Side-chain replacements in a minibinder for methyltransferase G

The target is ribosomal RNA small subunit methyltransferase G from Psychromonas ingrahamii.

Target sequence: MSLLENLQKLIDQTSLEVTDQQKQQLVQLVELLNKWNKAYNLTSVRDPEQMLVKHIMDSIVVSPYLIGERFIDVGTGPGLPGLPLAILNPDKQFVLLDSLGKRLRFIRQALLELGLKNVTAVQSRVEEYQPEHKFDVVLSRAFASLHDMLYWCKHLPHEEGHFLALKGQFPAQEIKELDKEFEFVESISLQVPTLEGERCLVKIKRI

Starting binder sequence: METFEEYFEDFVDVANILSDELRALRDSGEIDPKEYLYALFHDVYVPTPEERAELDAFLDEFLAQ

This is the structural model for those sequences.
């Protein structure tokens, strides 16, 4: 069974609306990741079919919860979740931030091959990054804690913007310990086809 | 931060990953394959003129094959 057929079966287990072009772009991303990973070690996931679940589906289930126009994926690694989300949301703008040159080189090649026009790849440490325009949403799965994400990323959203943290288990204790300048808004349980374990999205805003 | 030795090893690795693409660009003449590869390496690390000459020499030999 092809990667495209497997992707379709996974998408059919969701309510996501993904066009044929977007499905082909997602498969092409897996093929690019697999090709580059042989020399670059961009992911520990070695099987392209496992990449469909652990990288693609794990990313795109977030898509319905993206509210706003301008997004940043902090610590994007090889462009995850940023590239899959940008594929599904061509009318939204994404900045994909990472400090490692290897990761940016892969992302730049992926942008060319996928024909994506709504993504900007930035090599920077987050604390050194000074965007010209602040973001509606700050996305990340790269931080060990909500405290660290908020501490390092608080200069990124505009005043009415928010943070979306991609977490495994619901971080109840970390939410209780939020600094007074931040407010927990909601948590969304995510269902990733075939993937065992919990996934959630935690929305936080500044007060 | 990245040393030139690490940068050069990565540069060689990407040239090998993209070997077919770079050679197709060379054969078509539409885009300079060197400029294509350098655009991917638009990094915080900026090679010195001597280091750039080493990268150019590698690419000249790579693309001559």
């Amino acid at each position: 069974m092809s990667l495209l057929e497997n992707l379709q079966k996974l998408i059919d287990q969701t309510s996501l609306e993904v066009t044929d072009q977007q499905k082909q772009q997602l498969v092409q991303l897996v093929e690019l990741l697999n090709k580059w990973n042989k020399a670059y070690n961009l992911t520990s996931v070695r099987d392209p079919e496992q990449m469909l679940v652990k990288h693609i589906m794990d990313s795109i289930v977030v898509s319905p919860y993206l509210i706003g126009e301008r997004f940043i994926d902090v610590g994007t690694g090889p462009g995850l979740p940023g590239l899959p989300l940008a594929i599904l949301n061509p009318d939204k703008q994404f900045v994909l931030l990472d400090s490692l040159g290897k990761r940016l080189r892969f992302i730049r090649q992926a942008l060319l091959e996928l024909g994506l026009k709504n993504v900007t790849a930035v090599q920077s440490r987050v604390e050194e990054y000074q965007p010209e325009h602040k973001f509606d949403v700050v996305l990340s799965r790269a931080f060990a804690s909500l405290h660290d994400m908020l501490y390092w990323c608080k200069h990124l959203p505009h005043e009415e913007g928010h943070f979306l943290a991609l977490k495994g288990q619901f971080p109840a204790q970390e939410i209780k310990e939020l600094d007074k300048e931040f407010e927990f808004v909601e948590s969304i349980s995510l269902q990733v086809p075939t993937l065992e374990g919990e996934r959630c999205l935690v929305k936080i805003k500044r007060i | 931060m990245e040393t030139f030795e690490e940068y050069f090893e990565d540069f060689v690795d990407v040239a090998n990953i993209l070997s077919d693409e770079l050679r197709a660009l060379r054969d078509s003449g539409e885009i300079d394959p060197k400029e294509y590869l350098y655009a991917l390496f638009h990094d915080v690390y900026v090679p010195t003129p001597e280091e750039r000459a080493e990268l150019d020499a590698f690419l000249d030999e790579f693309l001559a094959q």

All structures and binding outcomes here are computed predictions, and none has been measured.

Against the target, p.Ile17Asp with p.Leu40Asp and p.Asp43Leu makes for a far worse predicted binder. Originally, Ile17 rests against target Lys35, Trp36 and Ala39, Leu40 against target Arg108 and Gln109, and Asp43 forms salt bridges with target Arg105 and Arg108. The variant cannot be placed reliably, and no single replacement can be blamed. The starting design remains the template, the best design so far, on which each new variant is built.

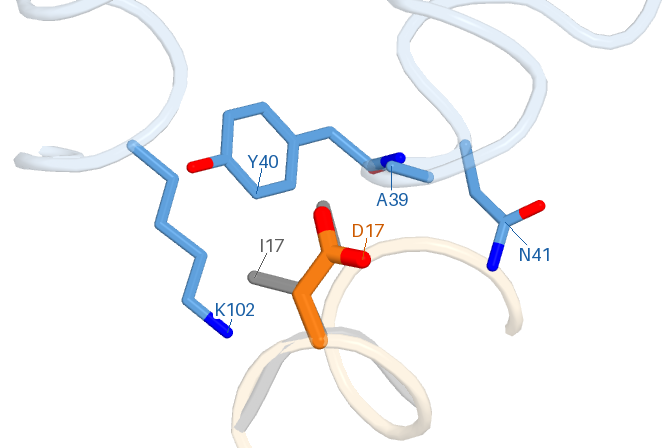
The p.Ile17Asp site, with the old binder overlaid on the new pose, the old side chain gray, the new orange, and target Ala39, Tyr40, Asn41 and Lys102 blue. Throughout, dashed lines are the polar contacts of just the one model drawn; the discussion ignores those that don't recur across predictions.

In the p.Phe41Glu variant, the predicted interaction is greatly weakened. Phe41, in the binder's second helix, lies against target Arg105, whereas glutamate yields no dependable model of the complex. An opposite charge apparently cannot substitute for the ring's broad surface.

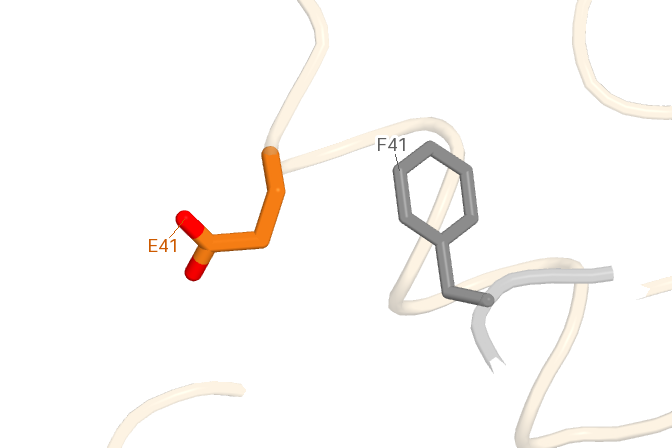
The p.Phe41Glu site, with the old binder overlaid on the new pose.

Let's talk about p.Phe41Trp. It hurts predicted binding. Tryptophan still meets target Arg105, but contacts shift elsewhere: binder Asp10 gains a hydrogen bond to target Tyr40 and loses its salt bridge to target Lys102. The larger ring may seat the binder differently.

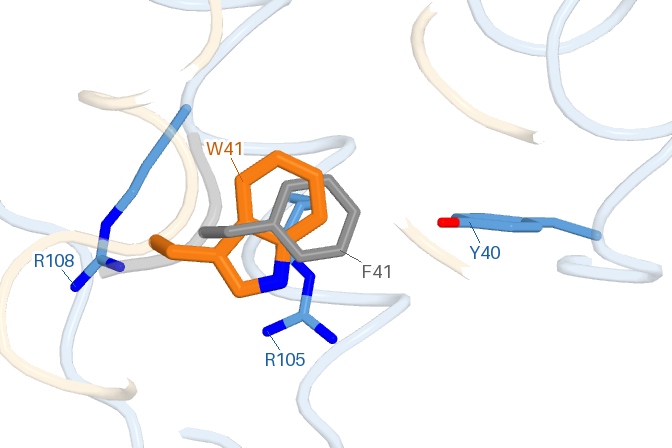
The p.Phe41Trp site with target Tyr40, Arg105 and Arg108.

Together, p.Glu21Tyr and p.Val44Asp make for a worse predicted binder. In the template, first-helix Glu21 pairs with target Lys35, while loop residue Val44 touches target Gln123 and forms a backbone hydrogen bond with it. The variant's placement is uncertain, so either the lost charge or the new one could be responsible.

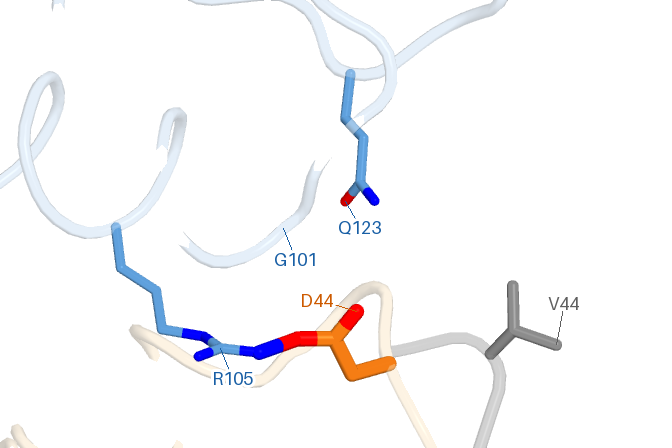
The p.Val44Asp site in overlay, with target Gly101, Arg105 and Gln123.

In the p.Leu40Glu variant, the modelled interaction is much weaker. Second-helix Leu40 nestles against target Arg108 and Gln109, with a backbone hydrogen bond to the arginine. Glutamate gives no trustworthy arrangement. As at binder position 41, nonpolar packing seems to matter more than matching the nearby charge.

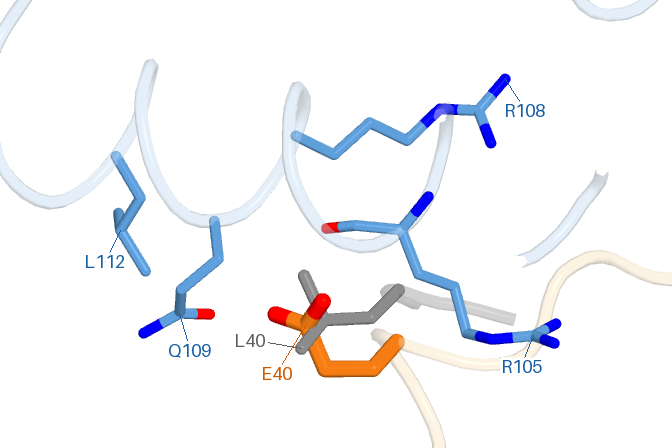
The p.Leu40Glu site with target Arg105, Arg108, Gln109 and Leu112.

Consider p.Asp13Arg with p.Val44Pro. The pair helps predicted binding and enters the template. First-helix Arg13 leans on target Tyr40, as aspartate does. Pro44 keeps valine's packing against target Gln123 but loses the backbone hydrogen bond. Elsewhere, binder Asp10 and Tyr36 gain hydrogen bonds to target Tyr40 and Glu113 respectively. Arginine may cover the tyrosine ring better, or proline may stiffen the loop, but their effects cannot be separated.

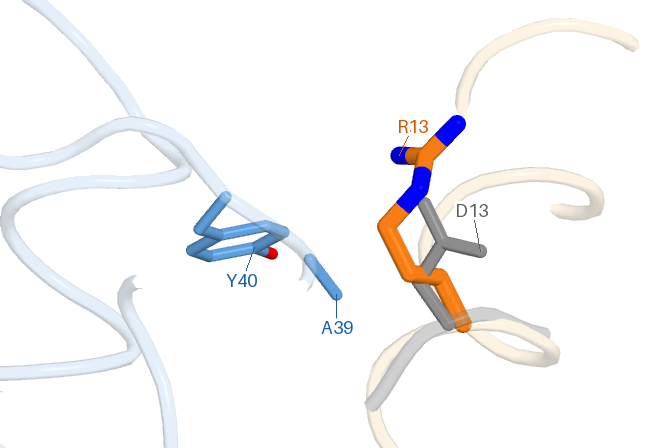
The p.Asp13Arg site with target Ala39 and Tyr40.

Against the target, p.Tyr36Phe with p.His42Ser makes for a worse predicted binder. The binder's second-helix Tyr36 hydrogen-bonds to target Gln109 and Glu113 and rests on target Leu112. Phenylalanine, lacking the hydroxyl, only grazes Gln109 and Leu112. In the loop, Ser42 keeps histidine's backbone hydrogen bond to target Arg108, so the missing hydroxyl is the likelier cause.

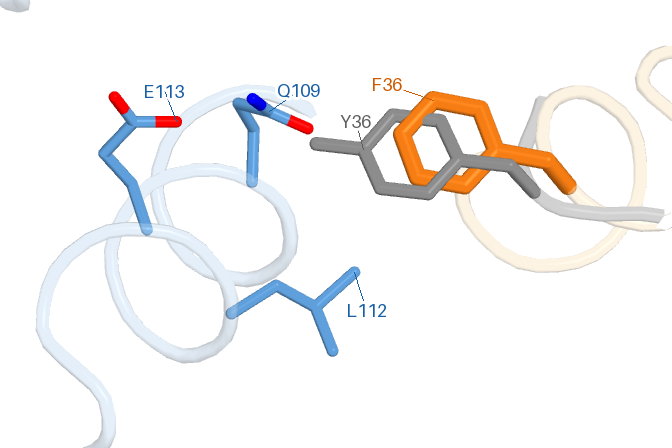
The p.Tyr36Phe site with target Gln109, Leu112 and Glu113.

In the variant combining p.Leu18Met and p.Tyr36Phe, the computed interaction is weakened. First-helix Met18 contacts target Trp36 and Gln109, as leucine does. Phe36 stays against target Leu112 but again forfeits the hydrogen bonds. This adds to the case for the hydroxyl, although its removal is never tested alone.

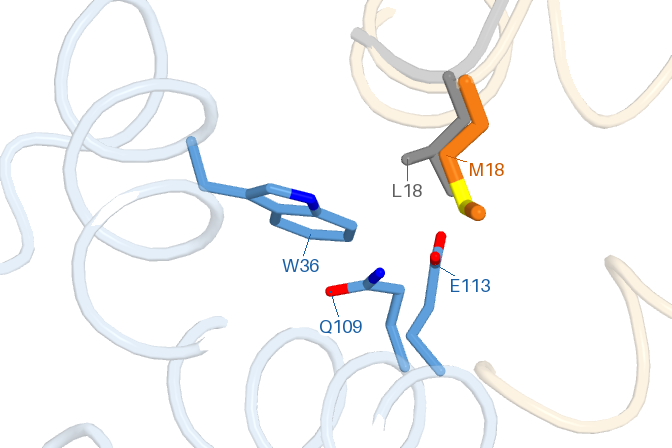
The p.Leu18Met site with target Trp36, Gln109 and Glu113.

Let's turn to p.Val14Trp. It severely hurts predicted binding. Val14, in the first helix, fits against target Trp36 and Tyr40, and with tryptophan the binder finds no convincing position. There is probably too little room beside those target rings for so bulky a side chain.

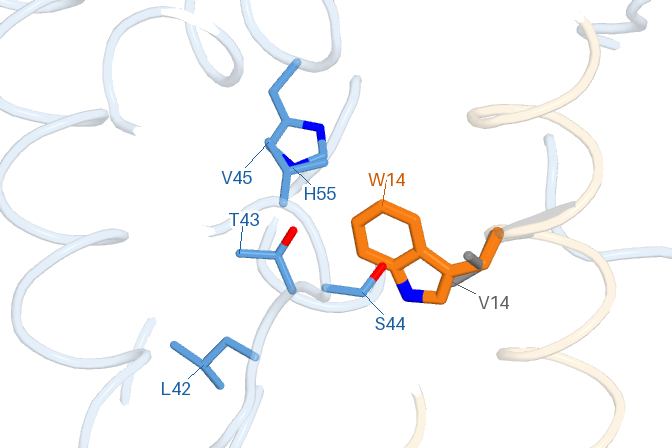
The p.Val14Trp site in overlay, with target Leu42, Thr43, Ser44, Val45 and His55.

On its own, p.His42Tyr makes for a worse predicted binder. Both residues form the backbone hydrogen bond to target Arg108, and binder Asp10 even gains packing against target Lys102. The contacts do not explain the decline.

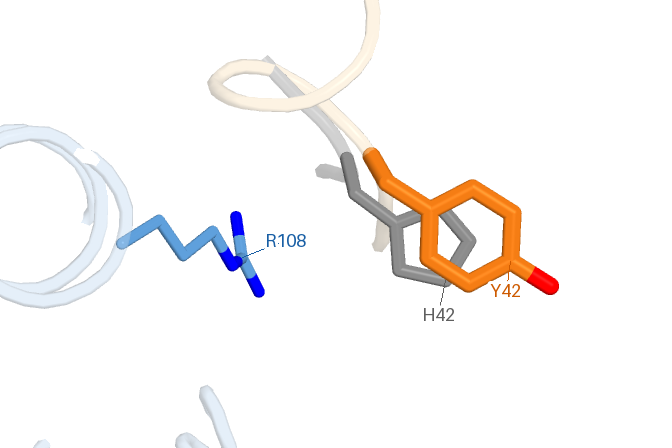
The p.His42Tyr site with target Arg108.

In the variant carrying p.Ile17Trp, p.Glu21Gln and p.Phe41Tyr, the predicted interaction is greatly weakened. In the template, Ile17 covers target Lys35, Trp36, Ala39 and Tyr40, Glu21 pairs with that lysine, and Phe41 meets target Arg105. The new contacts cannot be modelled reliably. Crowding, the lost charge and the added hydroxyl are all possible causes.

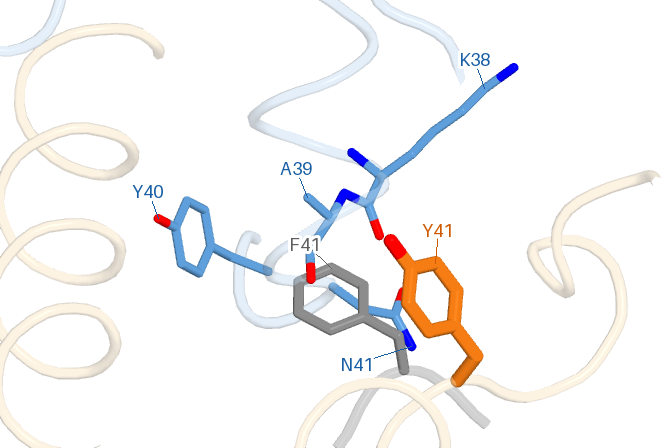
The p.Phe41Tyr site in overlay, with target Lys38, Ala39, Tyr40 and Asn41.

Let's talk about p.His42Asp. It helps predicted binding and joins the template. The backbone hydrogen bond to target Arg108 persists and no salt bridge appears, so direct contacts do not account for the gain. A negative charge may suit this arginine-bearing surface at longer range, or aspartate may favor the loop's shape.

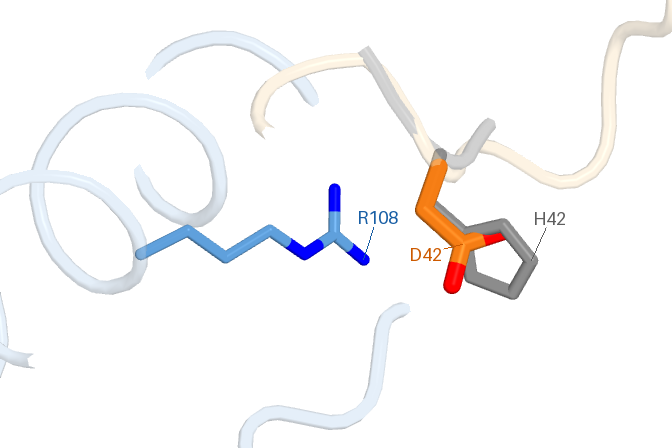
The p.His42Asp site with target Arg108.

Against the target, p.Ile17Val with p.Asp42Leu makes for a worse predicted binder. The shorter Val17 still reaches target Lys35 and Trp36 but no longer Ala39. Leu42 merely brushes target Arg108, without aspartate's backbone hydrogen bond, and neighboring Asp43 and Pro44 lose their respective holds on target Arg105 and Gln123. Both the helix and the loop may contribute to the loss.

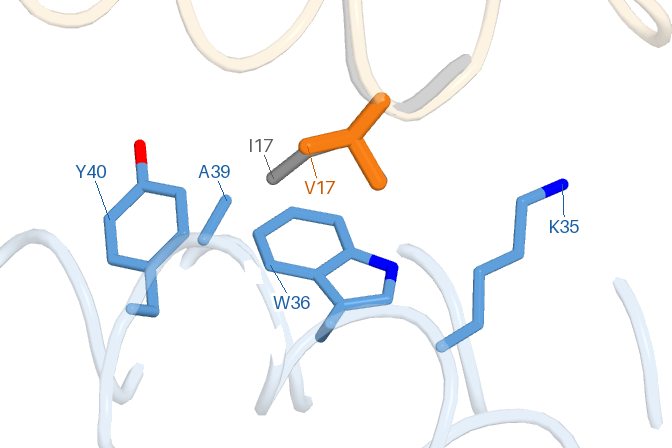
The p.Ile17Val site with target Lys35, Trp36, Ala39 and Tyr40.

In the variant pairing p.Asp42Leu with p.Asp43Gly, the modelled interaction is strengthened, and both enter the template. Here Leu42 retains the backbone hydrogen bond to target Arg108, although binder Leu40 loses its own. Gly43 gives up the salt bridges to target Arg105 and Arg108 and only skims target Gln123. These losses leave the gain unexplained. Glycine can adopt backbone angles that strain other residues, so it may relax the loop.

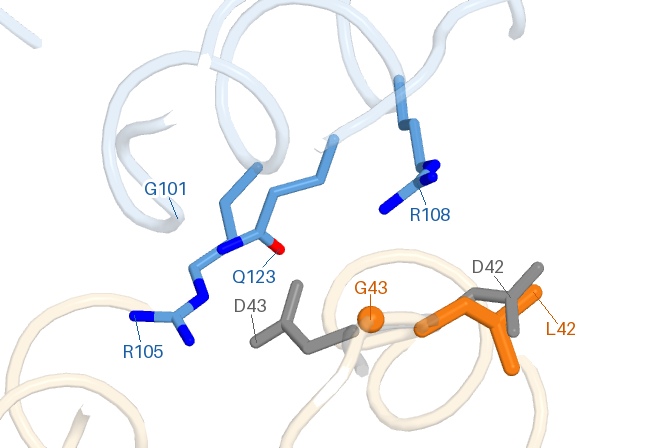
The p.Asp43Gly and p.Asp42Leu sites with target Gly101, Arg105, Arg108 and Gln123.

Consider p.Val14Ala, p.Leu42Asp and p.Glu61Arg together. They help predicted binding slightly and pass into the template. Ala14 keeps valine's contact with target Trp36 but not Tyr40. Asp42 preserves the backbone hydrogen bond to target Arg108, and binder Leu40 regains its own, while binder Tyr36 loses its bond to target Glu113. Position 61, in the third helix, has no lasting target contact before or after. The small gain cannot be assigned to any one replacement.

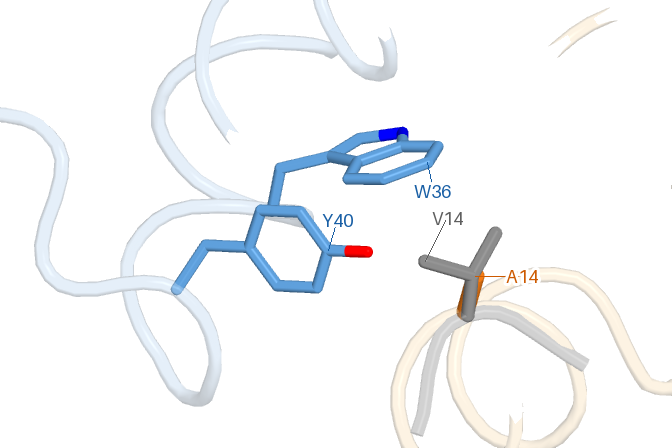
The p.Val14Ala site with target Trp36 and Tyr40.

Together, p.Ile17Val and p.Leu55Gln make for a worse predicted binder. Val17 adds a backbone hydrogen bond to target Lys35 but again loses target Ala39, and binder Asp10 loses its salt bridge to target Arg105. Neither residue at third-helix position 55 steadily touches the target, though a polar glutamine could disturb the binder's fold. Both Val17 variants suggest that isoleucine's extra reach is useful, but neither isolates it.

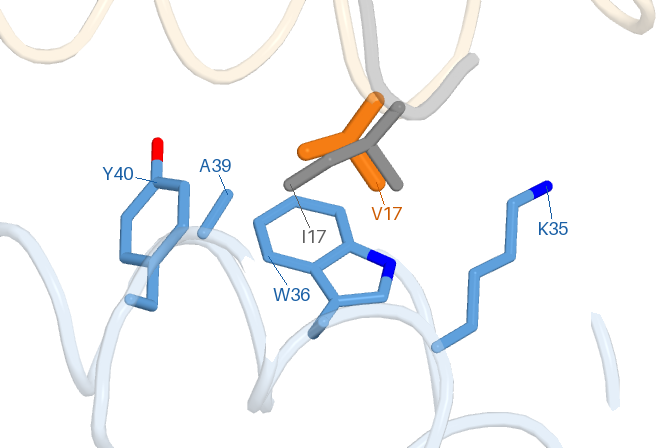
The p.Ile17Val site with target Lys35, Trp36, Ala39 and Tyr40.

The best design overall carries p.Asp13Arg, p.Val14Ala, p.His42Asp, p.Asp43Gly, p.Val44Pro and p.Glu61Arg. It is predicted to bind far better than the starting design, with a confidently modelled interface.

Final binder sequence: METFEEYFEDFVRAANILSDELRALRDSGEIDPKEYLYALFDGPYVPTPEERAELDAFLDRFLAQ

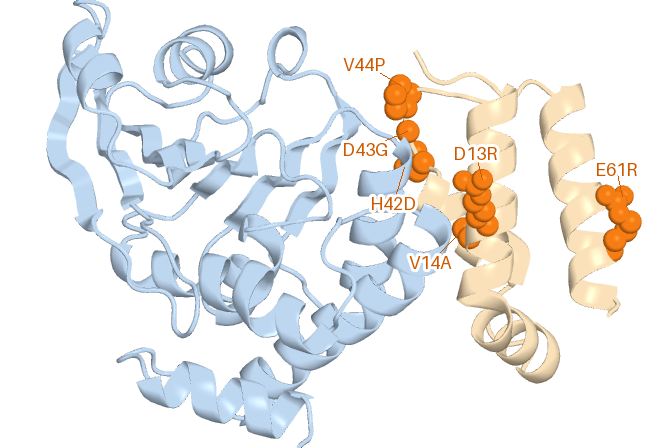
The final complex, with the target pale blue, the binder pale orange, and side chains that differ from the start as orange spheres.

The predictions favor a binder that lays nonpolar side chains against the target's helices. Around target Trp36 and Tyr40, this means a small residue at binder position 14, with Ile17 and Leu18 retained and Arg13 alongside. Along target Arg105 to Leu112, it means binder Leu40 and Phe41, and probably the hydroxyl of Tyr36 for target Gln109. Binder Glu2 and Asp10 keep salt bridges to target Arg105, and Glu21 to target Lys35, though none is tested alone. In the loop facing target Arg108 and Gln123, the favored combination is Asp42, Gly43 and Pro44, where backbone shape may count for more than salt bridges. The predictions argue against acids at binder positions 40 and 41, despite the nearby arginines, and against tryptophan at 14 or 41 and tyrosine at 42.